Fitting a helical minibinder to an acyl carrier protein

A small hydrophobic patch surrounded by charges poses two problems at once. A binder has to cover the nonpolar side chains closely, while giving the charged groups around them either a partner or access to water. The target here, an acyl carrier protein from an unclassified member of the Acidobacteriota, presents such a site: leucines, a valine and a tyrosine on a helix, with a largely acidic rim.

The target sequence is: MNADEIRTAIRKSVNRITGVAADDIRDTSSYRDDLGLDSLSMLELTVDIEYAFKIKVPEERLATIKTVNDTIQLVQEFLPAQA

The starting minibinder, of 94 residues, is: SNGDFQRRVERVLDEQIDLIEEVFRRGGSREEVEQELERIERALERFKEFGADRRILESFLERFRRVARRYRLDGEVREVVAEIQERFERIVRQ

Predicted complex (target, then binder):
Amino acid sequence: MNADEIRTAIRKSVNRITGVAADDIRDTSSYRDDLGLDSLSMLELTVDIEYAFKIKVPEERLATIKTVNDTIQLVQEFLPAQA
Amino acid sequence: SNGDFQRRVERVLDEQIDLIEEVFRRGGSREEVEQELERIERALERFKEFGADRRILESFLERFRRVARRYRLDGEVREVVAEIQERFERIVRQ
Repeated sequence: MNADEIRTAIRKSVNRITGVAADDIRDTSSYRDDLGLDSLSMLELTVDIEYAFKIKVPEERLATIKTVNDTIQLVQEFLPAQA
Repeated sequence: SNGDFQRRVERVLDEQIDLIEEVFRRGGSREEVEQELERIERALERFKEFGADRRILESFLERFRRVARRYRLDGEVREVVAEIQERFERIVRQ
């Protein structure tokens, strides 16, 4: 799974949750500071991502996510290796 | 784990009860109340879809009803709260 596919899924989820246009959501965007997600919205996002990619991420790792780029890297870490 | 998910749902819903209570206490507008409750509604649908425990969702409803009764809400706010509370109940009942 390449970063573009993961980015697209994140943008779709954030757009659904916040209404922010997908094109305005950048890898450097902070969920809290730039996009206005609170604890409720962050849980929604993590649920969407775990479902979309069929992964389970430990809570302590989810707590470290601050930006879109953080999320891309975390998803890549938990996806099965690609041959 | 599933237990981690259930605890996270319970924690964020408790947080939402506190936040909406503060909005009621300070006399938040109909628009503000509607926006906050619709955010909660969207999240409830998603949590239910992904297996949130019915007891946790029912506990949220009970606490929400209690908070909504505690404050003297003006007519517009009261109408929005009643409408959206009914939508919460439908989500949890399913």

All structures and outcomes are computed, and each effect comes from comparing the scores of predicted interfaces, with nothing measured. The binder's first two helices lie across the target's L40, L43, V47 and Y51, which are bordered by R16, D38, E44, D48, E50, K56 and E59. Every swap is made in the binder, and each mutant is built on and compared with the baseline, the best design so far.

The mutant F50->L gives a large predicted loss. On the binder's second helix, F50 rests against the target's V47 and Y51, whereas leucine reaches only V47. In this setting, giving up the contact with the tyrosine probably leaves one end of the patch poorly covered.

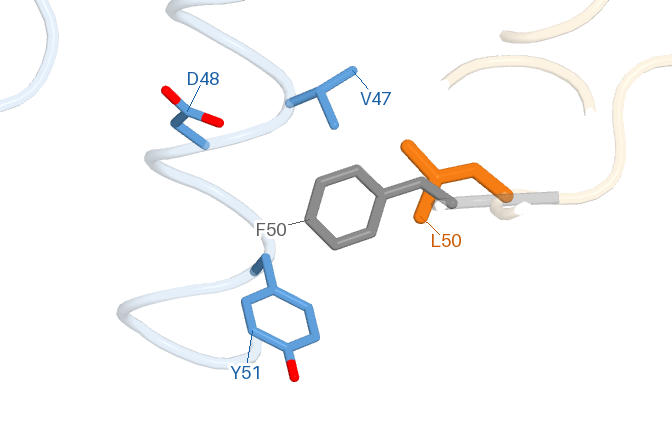
F50->L beside the target's V47, D48 and Y51, with the old side chain in gray, the new one in orange and target residues in blue. Throughout, dashed lines are the polar contacts of just the one model drawn; the text counts only contacts that most of the models share.

Q16->L together with A43->L is computed to be strongly unfavorable. The binder's L16, on the first helix, keeps the glutamine's contact with the target's L40. Its L43, on the second, trades the target's L40 for V47 while staying against E44. The binder shifts, and its F5 and R8 lose their packing on the target's V47 and L43. Added bulk may displace the helices, though neither swap can be blamed alone.

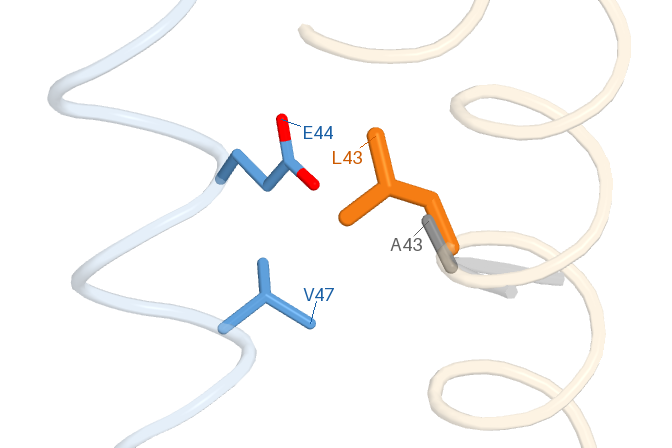
A43->L near the target's E44 and V47, with the old binder laid onto the new pose.

Combining R11->Q with I40->V brings a predicted gain. The binder's position 11, on the first helix, gives up a salt bridge to the target's E59, but its neighbor R7 forms one instead, and its F47 gains contact with the target's E44. On the second helix, V40 only grazes the target's L40, as isoleucine did. The replacement bridge may explain why the arginine can be spared, but the source of the gain is unclear. Both swaps enter the baseline.

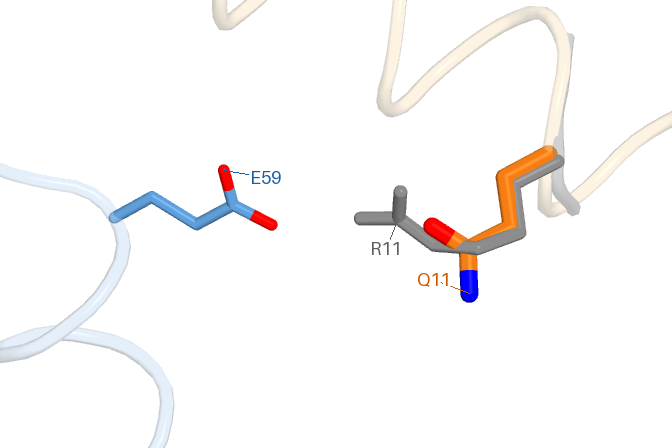
R11->Q and the target's E59.

Q16->M is predicted to be advantageous and is carried forward. Glutamine touches the target's L40, while methionine lies against both L40 and E44. A flexible, unbranched, nonpolar chain plausibly suits this spot because it can follow the leucine's surface without burying an amide. The pose adjusts as well: the binder's R8 moves from the target's L43 to T46 and V47, its D4 meets the target's K56, and its R7 lets go of the target's E59.

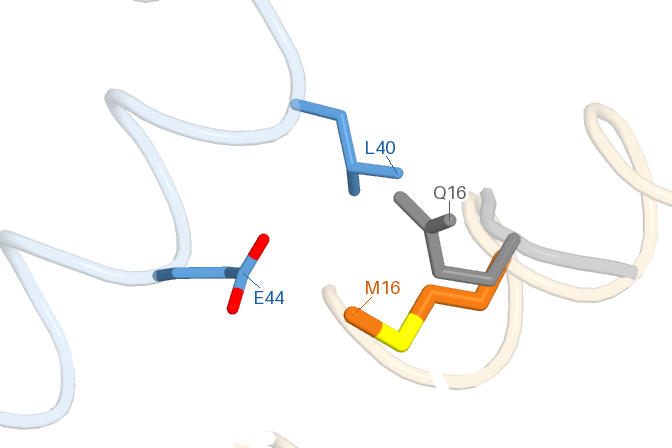
Q16->M with the target's L40 and E44, the old binder laid onto the new pose.

The pair V12->M and M16->H is far inferior by the score. In the baseline, the binder's V12, on the first helix, sits on the target's L43 and V47, and its M16 covers the target's L40 and E44. The mutant has no reliable predicted placement, so its contacts are unknown. A longer chain at 12 may crowd the patch, and a polar ring at 16 may cover it badly.

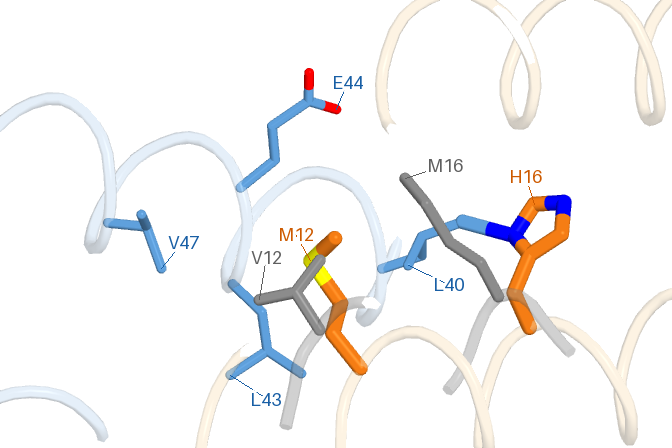
V12->M and M16->H with the target's L40, L43, E44 and V47.

R8->Y is predicted to be severely damaging. From the first helix, the arginine lies along the target's T46, V47 and E50, forms salt bridges with E50 and E59, and donates a hydrogen bond to the backbone of V57. With tyrosine, the binding arrangement becomes uncertain. A neutral, rigid ring is presumably a poor substitute for a long chain whose positive tip serves several acceptors.

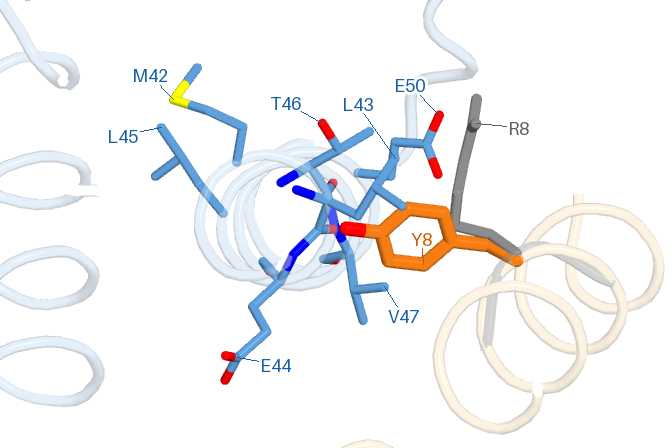
R8->Y laid onto the baseline's pose, near the target's L43, T46, V47 and E50.

A large predicted loss follows L19->F with A43->R. The binder's L19, on the first helix, only brushes the target's L40, and its A43 does the same with the target's E44. Arginine beside a glutamate might seem attractive, but the model cannot place this mutant with confidence. Both swaps add bulk, and light contact need not mean spare room.

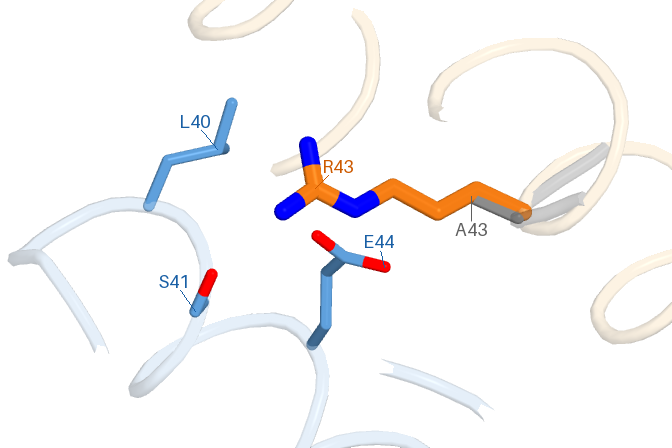
A43->R laid onto the baseline's pose, beside the target's L40, S41 and E44.

E49->L with F50->E is computed to be highly unfavorable, and no dependable pose emerges. These second-helix swaps remove a salt bridge to the target's R16 and a ring that covers the target's V47, D48 and Y51. The likely difficulty is reversed polarity, with a hydrocarbon offered to an arginine and a carboxylate to a mostly nonpolar surface next to an aspartate.

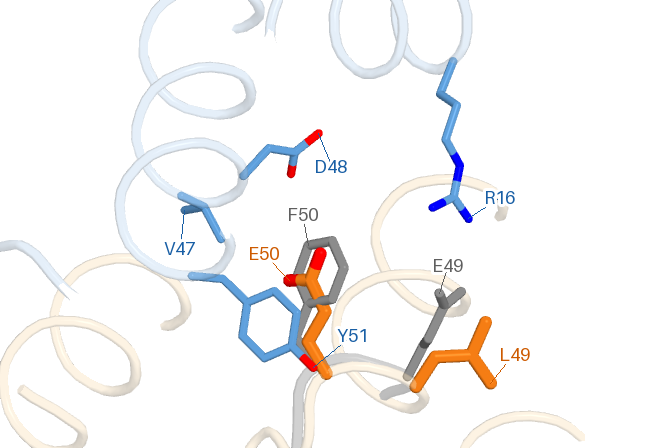
F50->E and E49->L laid onto the baseline's pose, with the target's R16, V47, D48 and Y51.

The mutant carrying F5->Y and Q11->M scores far below the baseline. On the first helix, tyrosine keeps the phenylalanine's contacts with the target's V47 and Y51. Methionine skims only the target's L43, where glutamine also skims E59. Elsewhere, the binder's F50 loses touch with the target's V47. These small changes do not readily explain so large an effect.

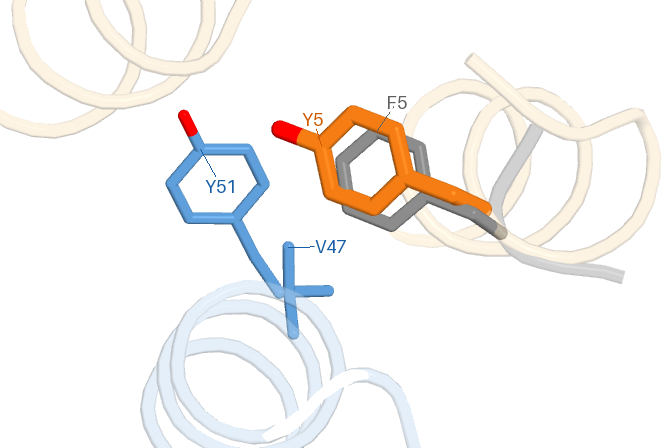
F5->Y against the target's V47 and Y51.

R39->S with F50->L is superior by the score, and both swaps join the baseline. On the second helix, R39 forms a salt bridge with the target's D38 and a hydrogen bond with S41. Serine instead hydrogen-bonds to D38, and still touches the target's L40. The binder's L50 keeps only the target's Y51 among the phenylalanine's three partners. Meanwhile, the binder's Q11 gains a hydrogen bond to the target's E59 and its E15 packs against the target's L43, although its R8 loses the target's T46, V47 and E59.

F50->L alone is a large predicted loss in the starting design, where the leucine meets the target's V47 instead of Y51. Its effect therefore seems to depend on its surroundings, which here include both the serine and the earlier swaps.

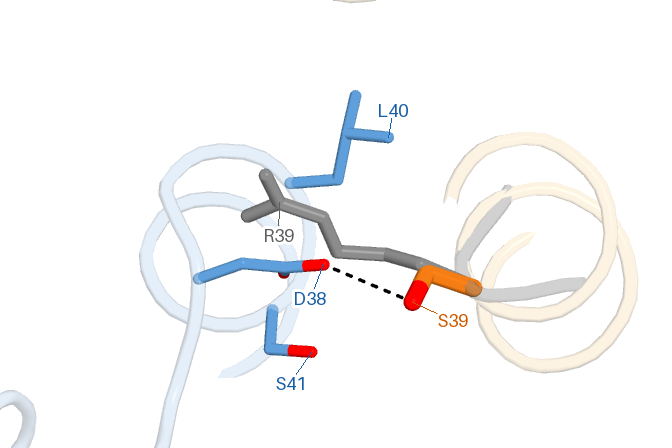
R39->S with the target's D38, L40 and S41, the old binder laid onto the new pose.

V12->I produces a large predicted loss. Isoleucine touches the same target residues as valine, L43 and V47, but the salt bridge between the binder's D4 and the target's K56 disappears. The fit may be so close that one extra carbon nudges the first helix, an inference consistent with the earlier mutant bearing methionine here.

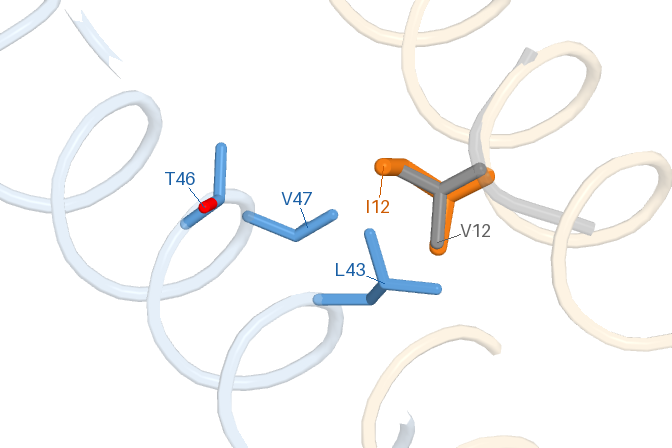
V12->I beside the target's L43, T46 and V47.

V12->F with R46->D is predicted to be very damaging, and leaves the binder without a trustworthy placement. Phenylalanine puts still more bulk where valine meets the target's L43 and V47. On the second helix, R46 lies against the target's R16 and forms a salt bridge with D48. Aspartate would relieve the like-charge pairing with the first but could repel the second. Either swap might be responsible.

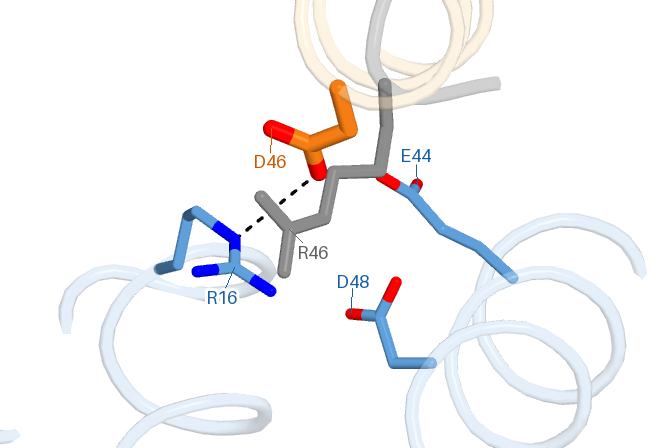
R46->D among the target's R16, E44 and D48.

Q11->R with L19->I is predicted to be tolerated, scoring about level with the baseline, and is not adopted. Arginine turns the hydrogen bond with the target's E59 into a salt bridge, and isoleucine touches the target's S39 and L40 just as leucine does. A salt bridge at the rim may be worth little more than a neutral hydrogen bond, since water competes for both charges.

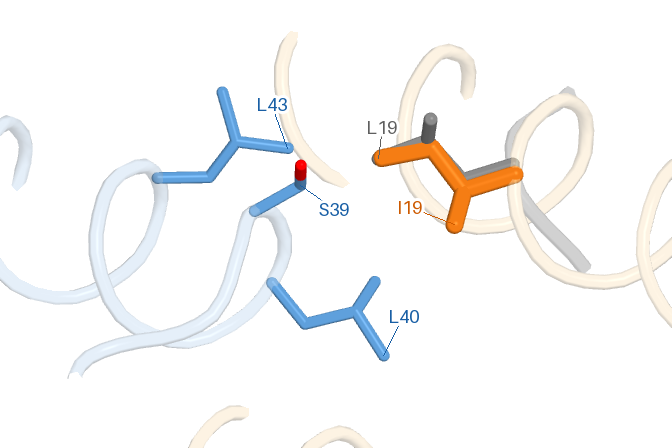
L19->I near the target's S39, L40 and L43.

Together, M16->Y and A43->D are computed to be sharply unfavorable. In this baseline, the binder's M16 covers the target's L40 and L43, and its A43 sits against the target's E44. The mutant's pose is too uncertain to read. A stiff ring may fit the leucines poorly, and aspartate would bring one negative charge up against another.

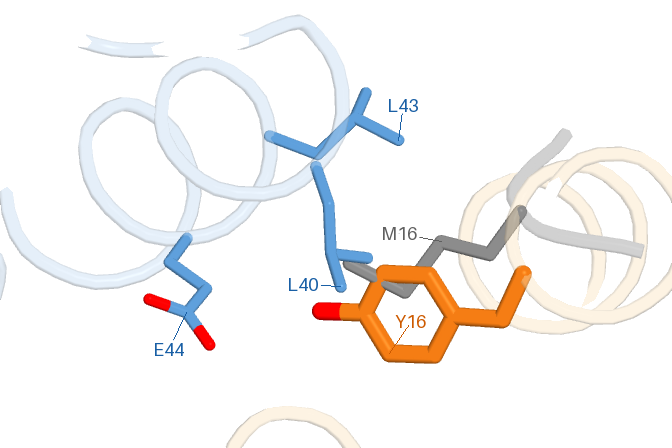
M16->Y with the target's L40, L43 and E44.

The mutant with S39->V and L50->M is much inferior by the score, and its position on the target is unresolved. Valine cannot make the serine's side-chain hydrogen bond to the target's D38, and methionine alters the shape presented to the target's Y51. Loss of a polar partner for the aspartate is a plausible cause, but the two effects cannot be separated.

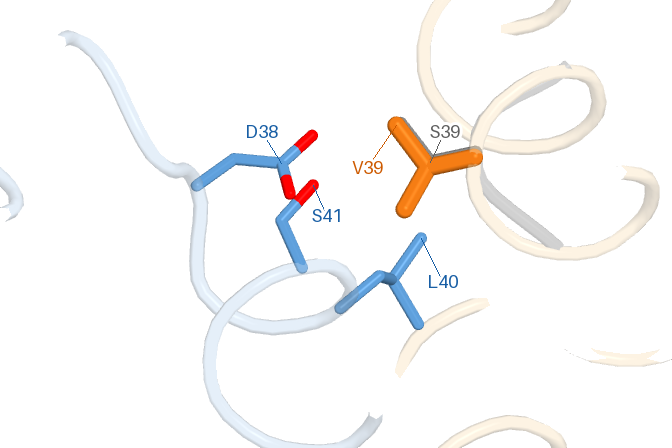
S39->V laid onto the baseline's pose, near the target's D38, L40 and S41.

R8->N with E15->Y results in a large predicted loss. Asparagine hydrogen-bonds to the target's E50 and K56, but lacks the arginine's salt bridge to E50 and its bond to the V57 backbone. Further along the first helix, tyrosine keeps the glutamate's contact with the target's L43 and replaces a like-charge approach to E59 with a hydrogen bond. Despite that, the binder's D4 loses its bridge to the target's K56, and its F5 leaves the target's V47. In light of R8->Y, the missing arginine is the likelier cause.

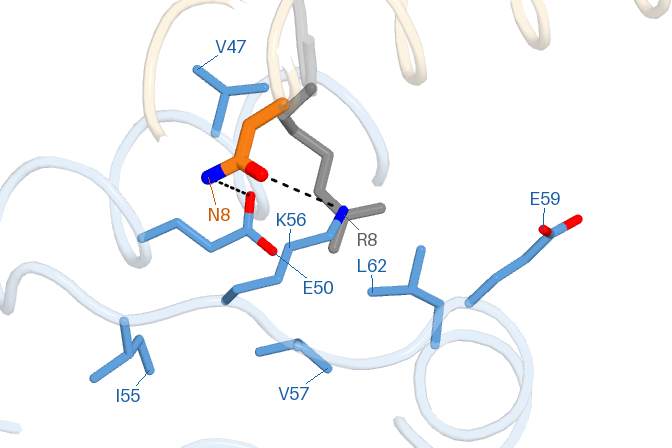
R8->N among the target's V47, E50, K56, V57 and E59.

The best design overall carries R11->Q, Q16->M, R39->S, I40->V and F50->L. It is far superior to the start by the score, and its interface is predicted with confidence.

Its sequence is: SNGDFQRRVEQVLDEMIDLIEEVFRRGGSREEVEQELESVERALERFKELGADRRILESFLERFRRVARRYRLDGEVREVVAEIQERFERIVRQ

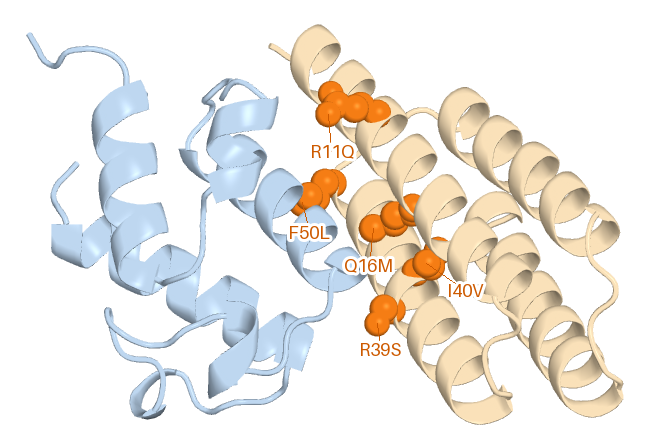
The whole final complex, with the target in pale blue, the binder in pale orange and the side chains that differ from the start as orange spheres.

For this target, the predictions favor a closely fitted nonpolar center. The binder's V12 meets the target's L43 and V47, and its flexible M16 covers the target's L40 and L43. The binder's F5, F47 and L50 shield the end of the patch formed by the target's V47 and Y51, with the choice between leucine and phenylalanine at 50 depending on the rest of the design. At the rim, the predictions favor arginine at binder position 8, reaching the target's E50 and V57 backbone, and a hydrogen-bond donor at 39 facing the target's D38. The binder's D4, R42 and R46 pair with the target's K56, E44 and D48, while either glutamine or arginine appears to serve at 11.

The predictions disfavor removing the binder's R8 or enlarging its V12, even by one carbon. Less firmly, because the evidence comes from paired swaps, they disfavor rings at binder position 16, anything larger than alanine at 43, and acidic side chains at 43, 46 or 50, where the target's own carboxylates lie close by.